# Nanobody design against a phage head morphogenesis domain

The nanobody covers a mostly helical surface, edged by loops, on the phage head morphogenesis domain-containing protein of Parvibium lacunae. The structures are models, and every gain or loss described is a computational estimate.

Target: MINGISQSKAICQPKSMGIGLLDSQSKSIPTFNLFETEPWLLDVAKKAINNFHIPWHCDDALIAETKKEAIRCLAAGVRSKSFLNELVPKVFKTKRDATHGIAKITSCGHEAINLYRLAEIGEKRFVWRYCELLCDFPEHSKLDGKEFSLNKGHKGEFPSSRYGCRCRGSIRMPT

Starting nanobody: DVQLQASGGGSVQAGGSLRLSCVASQNLDGFAGVGWYRQVPGSQRERVALISDSTIAYAGSVEGRFTISRDNAKNSIYLQMNNLKPEDSAVYYCRAEYFGSYWGQGTQVTVSS

Folding the sequences together gives this model.
Amino acid sequence: MINGISQSKAICQPKSMGIGLLDSQSKSIPTFNLFETEPWLLDVAKKAINNFHIPWHCDDALIAETKKEAIRCLAAGVRSKSFLNELVPKVFKTKRDATHGIAKITSCGHEAINLYRLAEIGEKRFVWRYCELLCDFPEHSKLDGKEFSLNKGHKGEFPSSRYGCRCRGSIRMPT
Amino acid sequence: DVQLQASGGGSVQAGGSLRLSCVASQNLDGFAGVGWYRQVPGSQRERVALISDSTIAYAGSVEGRFTISRDNAKNSIYLQMNNLKPEDSAVYYCRAEYFGSYWGQGTQVTVSS
Repeated sequence: MINGISQSKAICQPKSMGIGLLDSQSKSIPTFNLFETEPWLLDVAKKAINNFHIPWHCDDALIAETKKEAIRCLAAGVRSKSFLNELVPKVFKTKRDATHGIAKITSCGHEAINLYRLAEIGEKRFVWRYCELLCDFPEHSKLDGKEFSLNKGHKGEFPSSRYGCRCRGSIRMPT
Repeated sequence: DVQLQASGGGSVQAGGSLRLSCVASQNLDGFAGVGWYRQVPGSQRERVALISDSTIAYAGSVEGRFTISRDNAKNSIYLQMNNLKPEDSAVYYCRAEYFGSYWGQGTQVTVSS
């Protein structure tokens, strides 16, 4: 599993991470304030996370509880803490690795929200932004900077829609 | 891959009613949200109504007059529009979302005074 990355925003956020519709900078993923005014966005994230295939070697009950924890963390804008004890040492050797494992799940929810909001403002296409430091799929570097339609993605796949992908979709900046 | 077919638009006098329908090519439970949007030429597209798993929301200008609903057995999304006003004249689009965004072709609603 992924190791070594702190709970802080991904290092690639300042440069390689895509920019969300509400965030024109490479900054944090949408927080709980957004869900007060647009509560359906939490449902968007929940649907993505609940349908997410997580390739861990553990029982389905632990997967389900981890998804609940990831949704809680995303909704509240917090990091998981005591729940990490449920994953260490069963799934991960360290709490640091467990933190990154959960971040791959919340990334799915955040990107589902990001893509929803791109379409909300009328965008029909997005730019794939490869996250070299965090994405498990180096072949995604070939997609970086390329445009894809919001209804097809890249051959039916979207940024962060597969476990381990930390890529983002962004608008193409006018300049 | 995902296809949405909108229908039910037409011309109606102010105060009248119309019911829009949108049929998806797949089960609606796979989507994170479904909704209706409208656009007048030269304006930005406006969200009219949406359904997600725990939320039903309406634009303030249509609340109390419009009702969104879904029928999972028919893969269909509906917009019941009552007490129509000339300001409701627009092209209406259905939308479904799950990472990808999918839009119907639109159906014209025209409300005359």

Numbering runs sequentially along each chain, without an antibody scheme. The binder's CDR1 and CDR2 lie along the target helix bearing W40, D43 and K47. Its framework meets target E120, while CDR3 reaches across target A112, L115 and Y116 to the loop holding L150, N151 and F158. All mutations are in the binder, and each candidate is compared with the current lead, initially the starting nanobody.

## CDR2 and the CDR3 loop

D53T+F99G is predicted to bring a large loss. In the lead, binder D53 forms a salt bridge with target K47, and binder F99 sits against target A48, C108, A112, L115, F158 and S161. Removing both the charge and the ring plausibly costs two anchors, but the candidate has no reliable pose in which to check this.

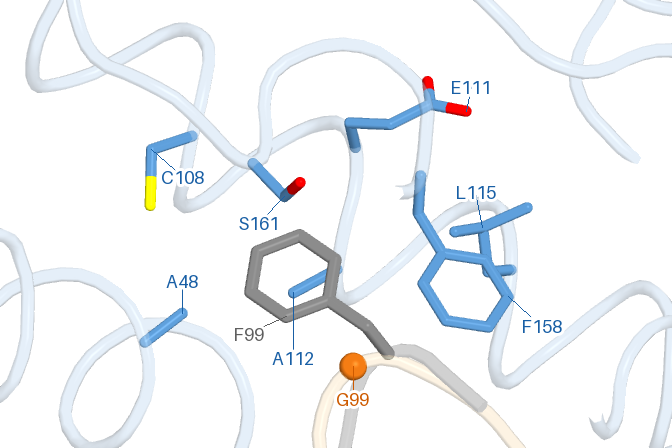
F99G laid onto the earlier pose near target A112, L115 and F158, with the old side chain gray, the new one orange and target residues blue. Each close-up shows one of several predicted models, with close polar atoms joined by dashes; only those that persist from model to model count as bonds in the text.

The L50H+S101Y variant is expected to bind far worse and is dropped. Binder L50 rests on target W40, and binder S101 makes a backbone-to-backbone hydrogen bond with target L150. Histidine is more polar than leucine and tyrosine much bulkier than serine, but the model is too uncertain to show whether either matters.

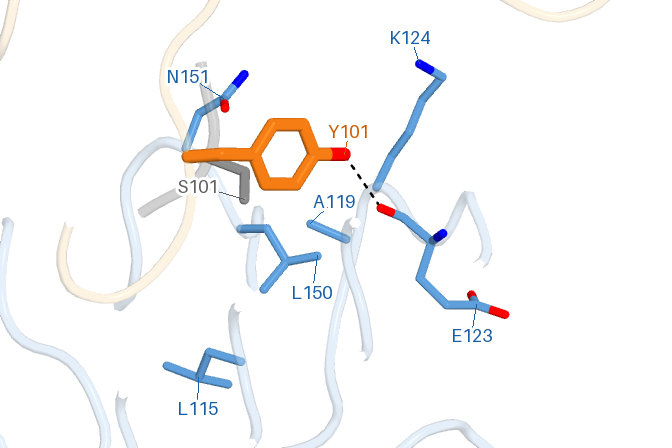
S101Y with target L115, A119, L150 and N151.

As a result of S54T+S101G, much predicted affinity is lost. Binder S54 hydrogen-bonds to target D43 through both backbone and side chain. Threonine adds a branch there, while glycine may loosen the strand beside target L150. Again, no dependable placement emerges to confirm either idea.

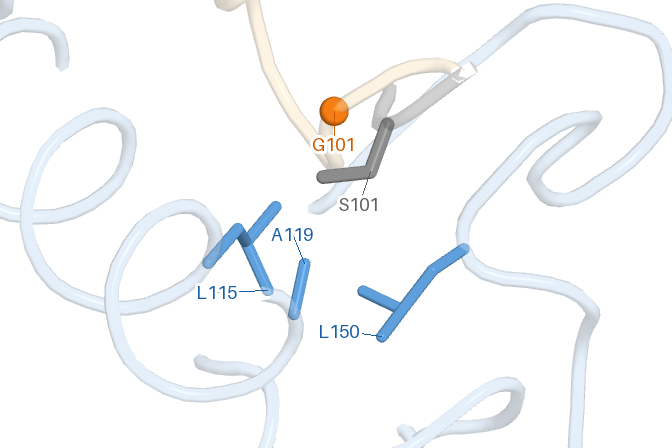
S101G with target L115, A119 and L150.

## Around target Y116 and F158

For G33V+E97Q, predicted binding is up, and this becomes the current lead. Binder G33 had no steady contact, whereas valine packs against target W40 and Y116. Binder Q97 keeps the glutamate's packing on Y116 and adds a hydrogen bond to its backbone. Filling a gap and shedding a charge near target E120 could both help, though their shares cannot be separated.

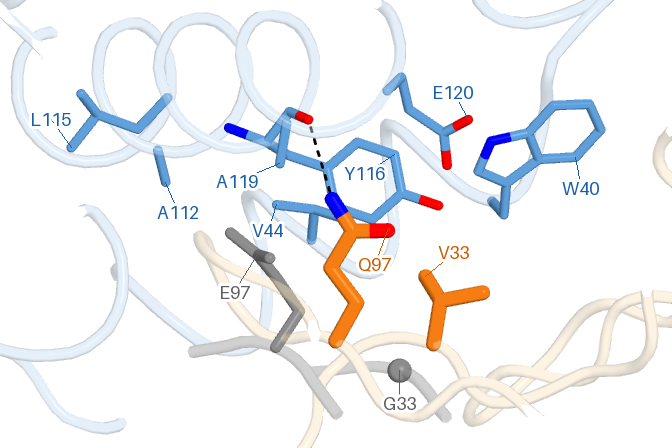
G33V and E97Q with target W40, V44, Y116 and E120.

Applied to the new lead, F99L+Y102P disfavors binding in the model. Binder L99 leaves the phenylalanine's site on target A112, L115 and F158 and only grazes L150 and N151. Binder P102 merely brushes target N151, where tyrosine had packed. The binder shifts, suggesting that one or both rings help seat CDR3.

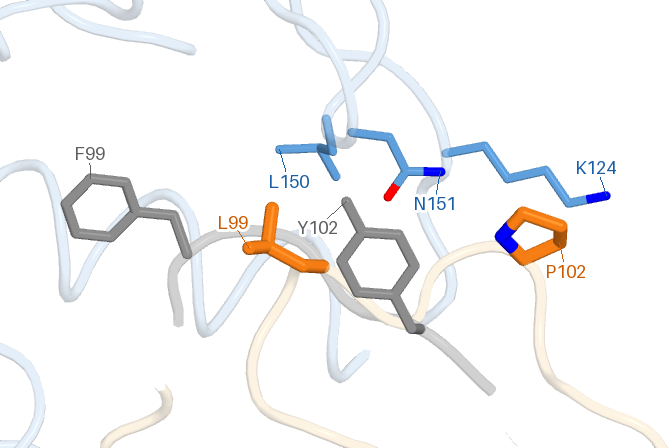
F99L and Y102P with target K124, L150 and N151, the old binder laid onto the new pose.

The Y98H+F99I change decreases computed affinity. Binder Y98 had packed on target K47 and hydrogen-bonded to the backbone of A48, but histidine holds no steady contact. Binder I99 still reaches target L115 and F158 while missing A112. The smaller side chains seem to cover this surface less well.

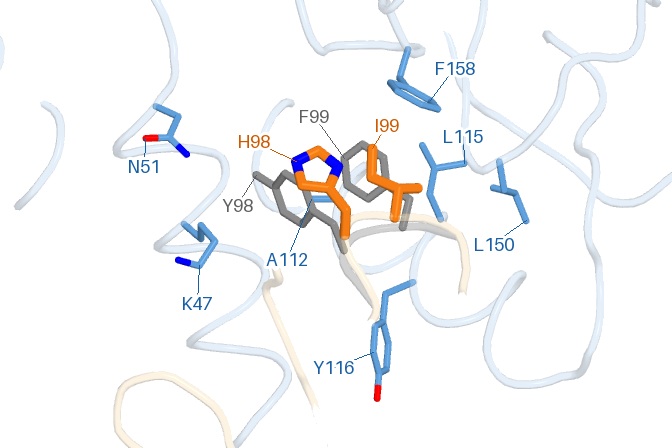
Y98H and F99I with target K47, A112, L115 and F158.

## The helices carrying target W40 and E120

T55V+R95Q registers a predicted gain and becomes the current lead. Binder V55 keeps the threonine's packing on target P39 and W40 but gives up its hydrogen bonds to D43. Binder Q95 loses the arginine's salt bridge to target E120 and hydrogen bond to the A119 backbone, and only skims Y116.

Meanwhile, binder Y37 gains a hydrogen bond to target Y116 and packing on E120, and binder R47 pairs with target E38. A better-seated framework and a nonpolar valine beside W40 may outweigh the lost bonds, but neither mutation is tested alone.

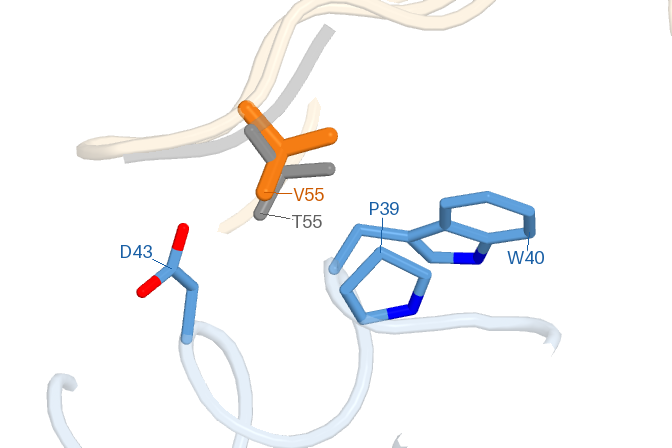
T55V with target P39, W40 and D43.

The D29A+Q95T variant is predicted to bind worse and is set aside. Binder A29 retains the backbone hydrogen bond to target K47, while binder T95 loses the glutamine's faint touch on target Y116. Such small contact changes do not explain the decline.

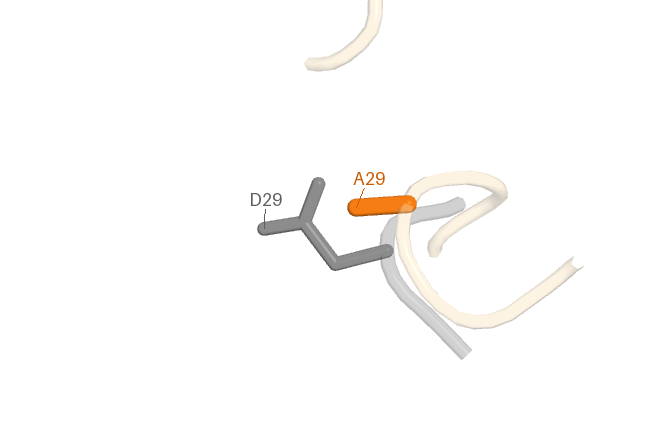
D29A, with no target residue close enough to be drawn.

With V55P+S101G, modelled affinity falls sharply. Binder P55 loses the valine's packing on target P39 and W40. Nearby, binder D53 loses its salt bridge to target K47 and sits close to the like-charged D43. Binder G101 keeps the backbone bond to target L150, so the visible damage is mainly in CDR2, which proline may distort.

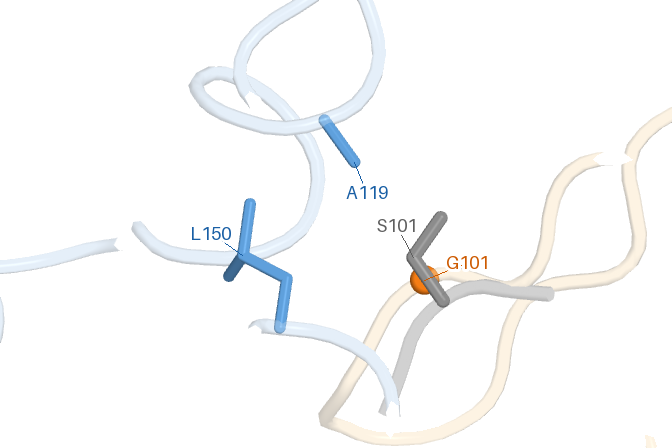
S101G with target A119 and L150.

## CDR3 along the target loop

The call for F99Y+Y102W is that predicted binding is down. Binder Y99 keeps most of the phenylalanine's packing and adds a hydrogen bond to the backbone of target C108. Binder W102 contacts target N151 just as tyrosine did. The contacts offer no clear cause, although burying a hydroxyl in a largely nonpolar site may carry a cost.

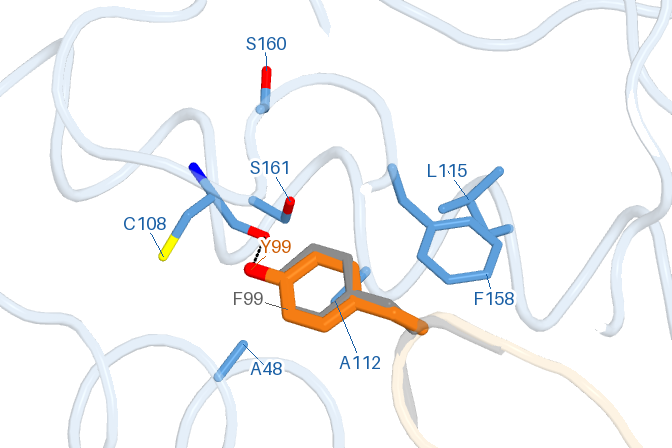
F99Y with target C108, A112, L115, F158 and S161.

In the current lead, S101M+Y102S is computed to weaken binding. Binder M101 preserves the backbone bond to target L150 and adds packing on Y116 and A119. Binder S102 hydrogen-bonds to target N151 but lacks the ring that lay against it. The added packing may not repay that loss, or methionine may itself fit poorly.

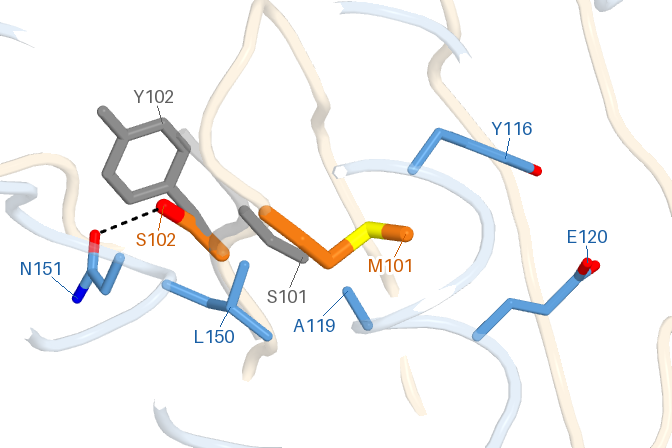
S101M and Y102S with target Y116, A119, L150 and N151.

V33D+G100Y greatly reduces predicted affinity. Binder V33 lightly touched target W40, V44 and Y116, whereas aspartate packs on and hydrogen-bonds to Y116. Binder G100 had only light contact with target L150 and F158, and tyrosine now presses on K124, L150 and N151. Binder A32 leaves target V44 and K47, and binder Y37 loses its bond to Y116. The new charge or bulk probably pushes the binder out of position.

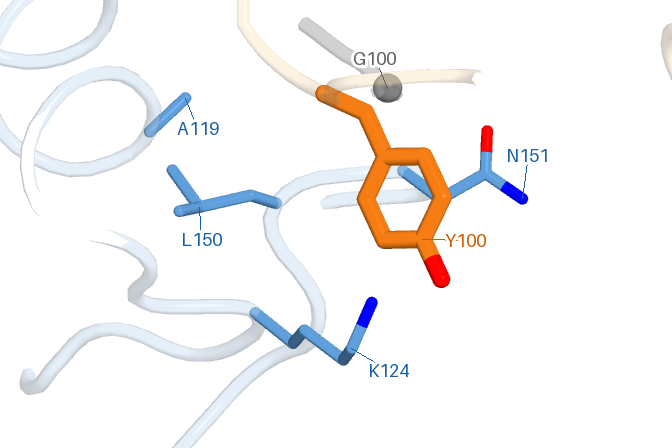
G100Y with target A119, K124, L150 and N151, the old binder laid onto the new pose.

## Around target D43 and K47

The verdict on F31H+D53R is a large predicted loss. Binder F31 only grazes target K47, while binder D53 forms a salt bridge with it. Arginine would put a positive charge beside that lysine, but repulsion remains an inference because the candidate has no trustworthy pose.

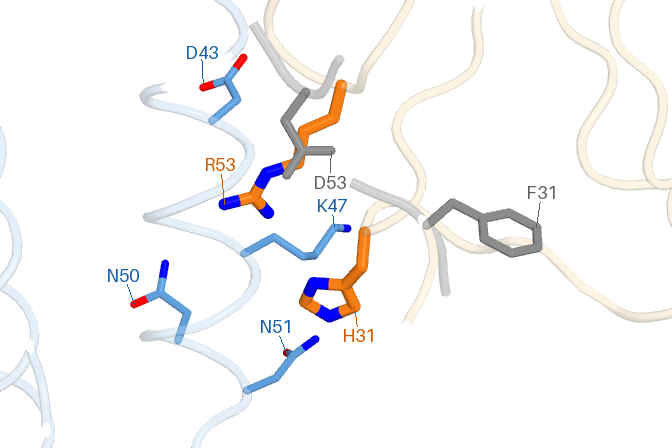
F31H and D53R laid onto the earlier pose near target D43, K47 and N51.

The L50Y+D53E variant is expected to bind far worse and is discarded. Binder Y50 packs on target W40 as leucine did. Binder E53 keeps the backbone bond to target D43 but loses the salt bridge to K47, and its longer side chain brings its charge close to D43. Binder Y37 also loses its hold on target Y116 and E120. Reach appears to matter at position 53, though the larger Y50 may share the blame.

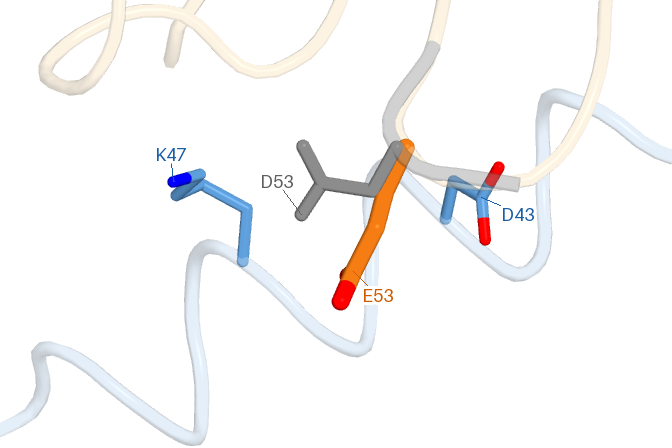
D53E with target D43 and K47.

Y98F+S101D lowers computed affinity steeply. Binder F98 still packs on target K47 and A48 but lacks the tyrosine's hydrogen bond to N51. Binder D101 keeps the backbone bond to target L150, adds one to N151 and packs on A119 and L150. The missing hydroxyl, or a carboxylate against nonpolar residues, could account for the drop.

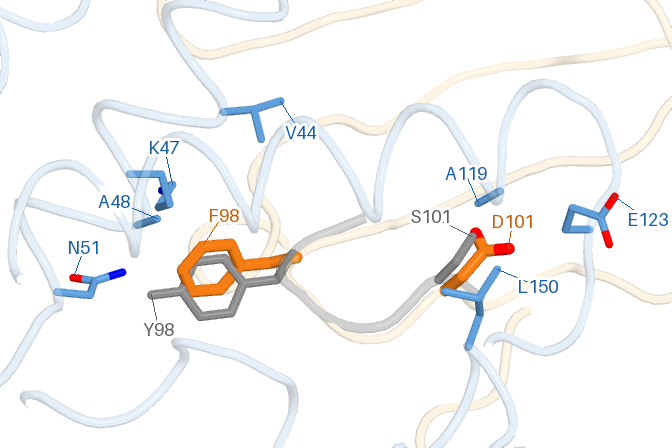
Y98F and S101D with target K47, A48, N51, A119 and L150.

## What this target wants from a binder

The best design carries G33V+T55V+R95Q+E97Q. It is predicted to bind far better than the start, and its modelled interface is confident.

Final nanobody: DVQLQASGGGSVQAGGSLRLSCVASQNLDGFAVVGWYRQVPGSQRERVALISDSVIAYAGSVEGRFTISRDNAKNSIYLQMNNLKPEDSAVYYCQAQYFGSYWGQGTQVTVSS

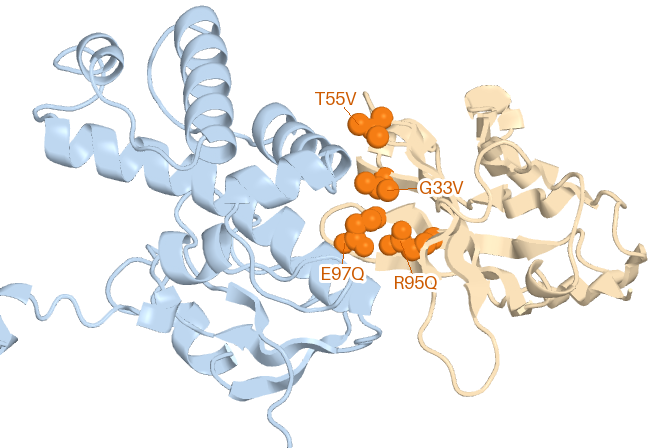
The final complex, with the target pale blue, the binder pale orange and side chains that differ from the start as orange spheres.

Mutations always come in pairs here, so preferences at single positions are inferences. The predictions favor nonpolar cover for target W40 from binder L50, V55 and A57, with a small valine at 33. Target D43 suits the hydroxyls of binder S52 and S54, and target K47 suits the short acidic D53. Framework Y37 and R47 satisfy target E120, with neutral glutamines favored at binder 95 and 97.

In CDR3, the models favor phenylalanine at 99 for the site lined by target A112, L115 and F158, since every candidate replacing it fares worse. They also favor tyrosines at 98 and 102, against target K47 and N151 respectively, glycine at 100, and serine at 101, whose backbone pairs with target L150.

The predictions argue against changing the charge or length of binder D53, placing proline at 55, and adding bulk or charge at 100 and 101. New contacts often accompany weaker predicted binding, so judge each by whether the rest of the interface stays seated.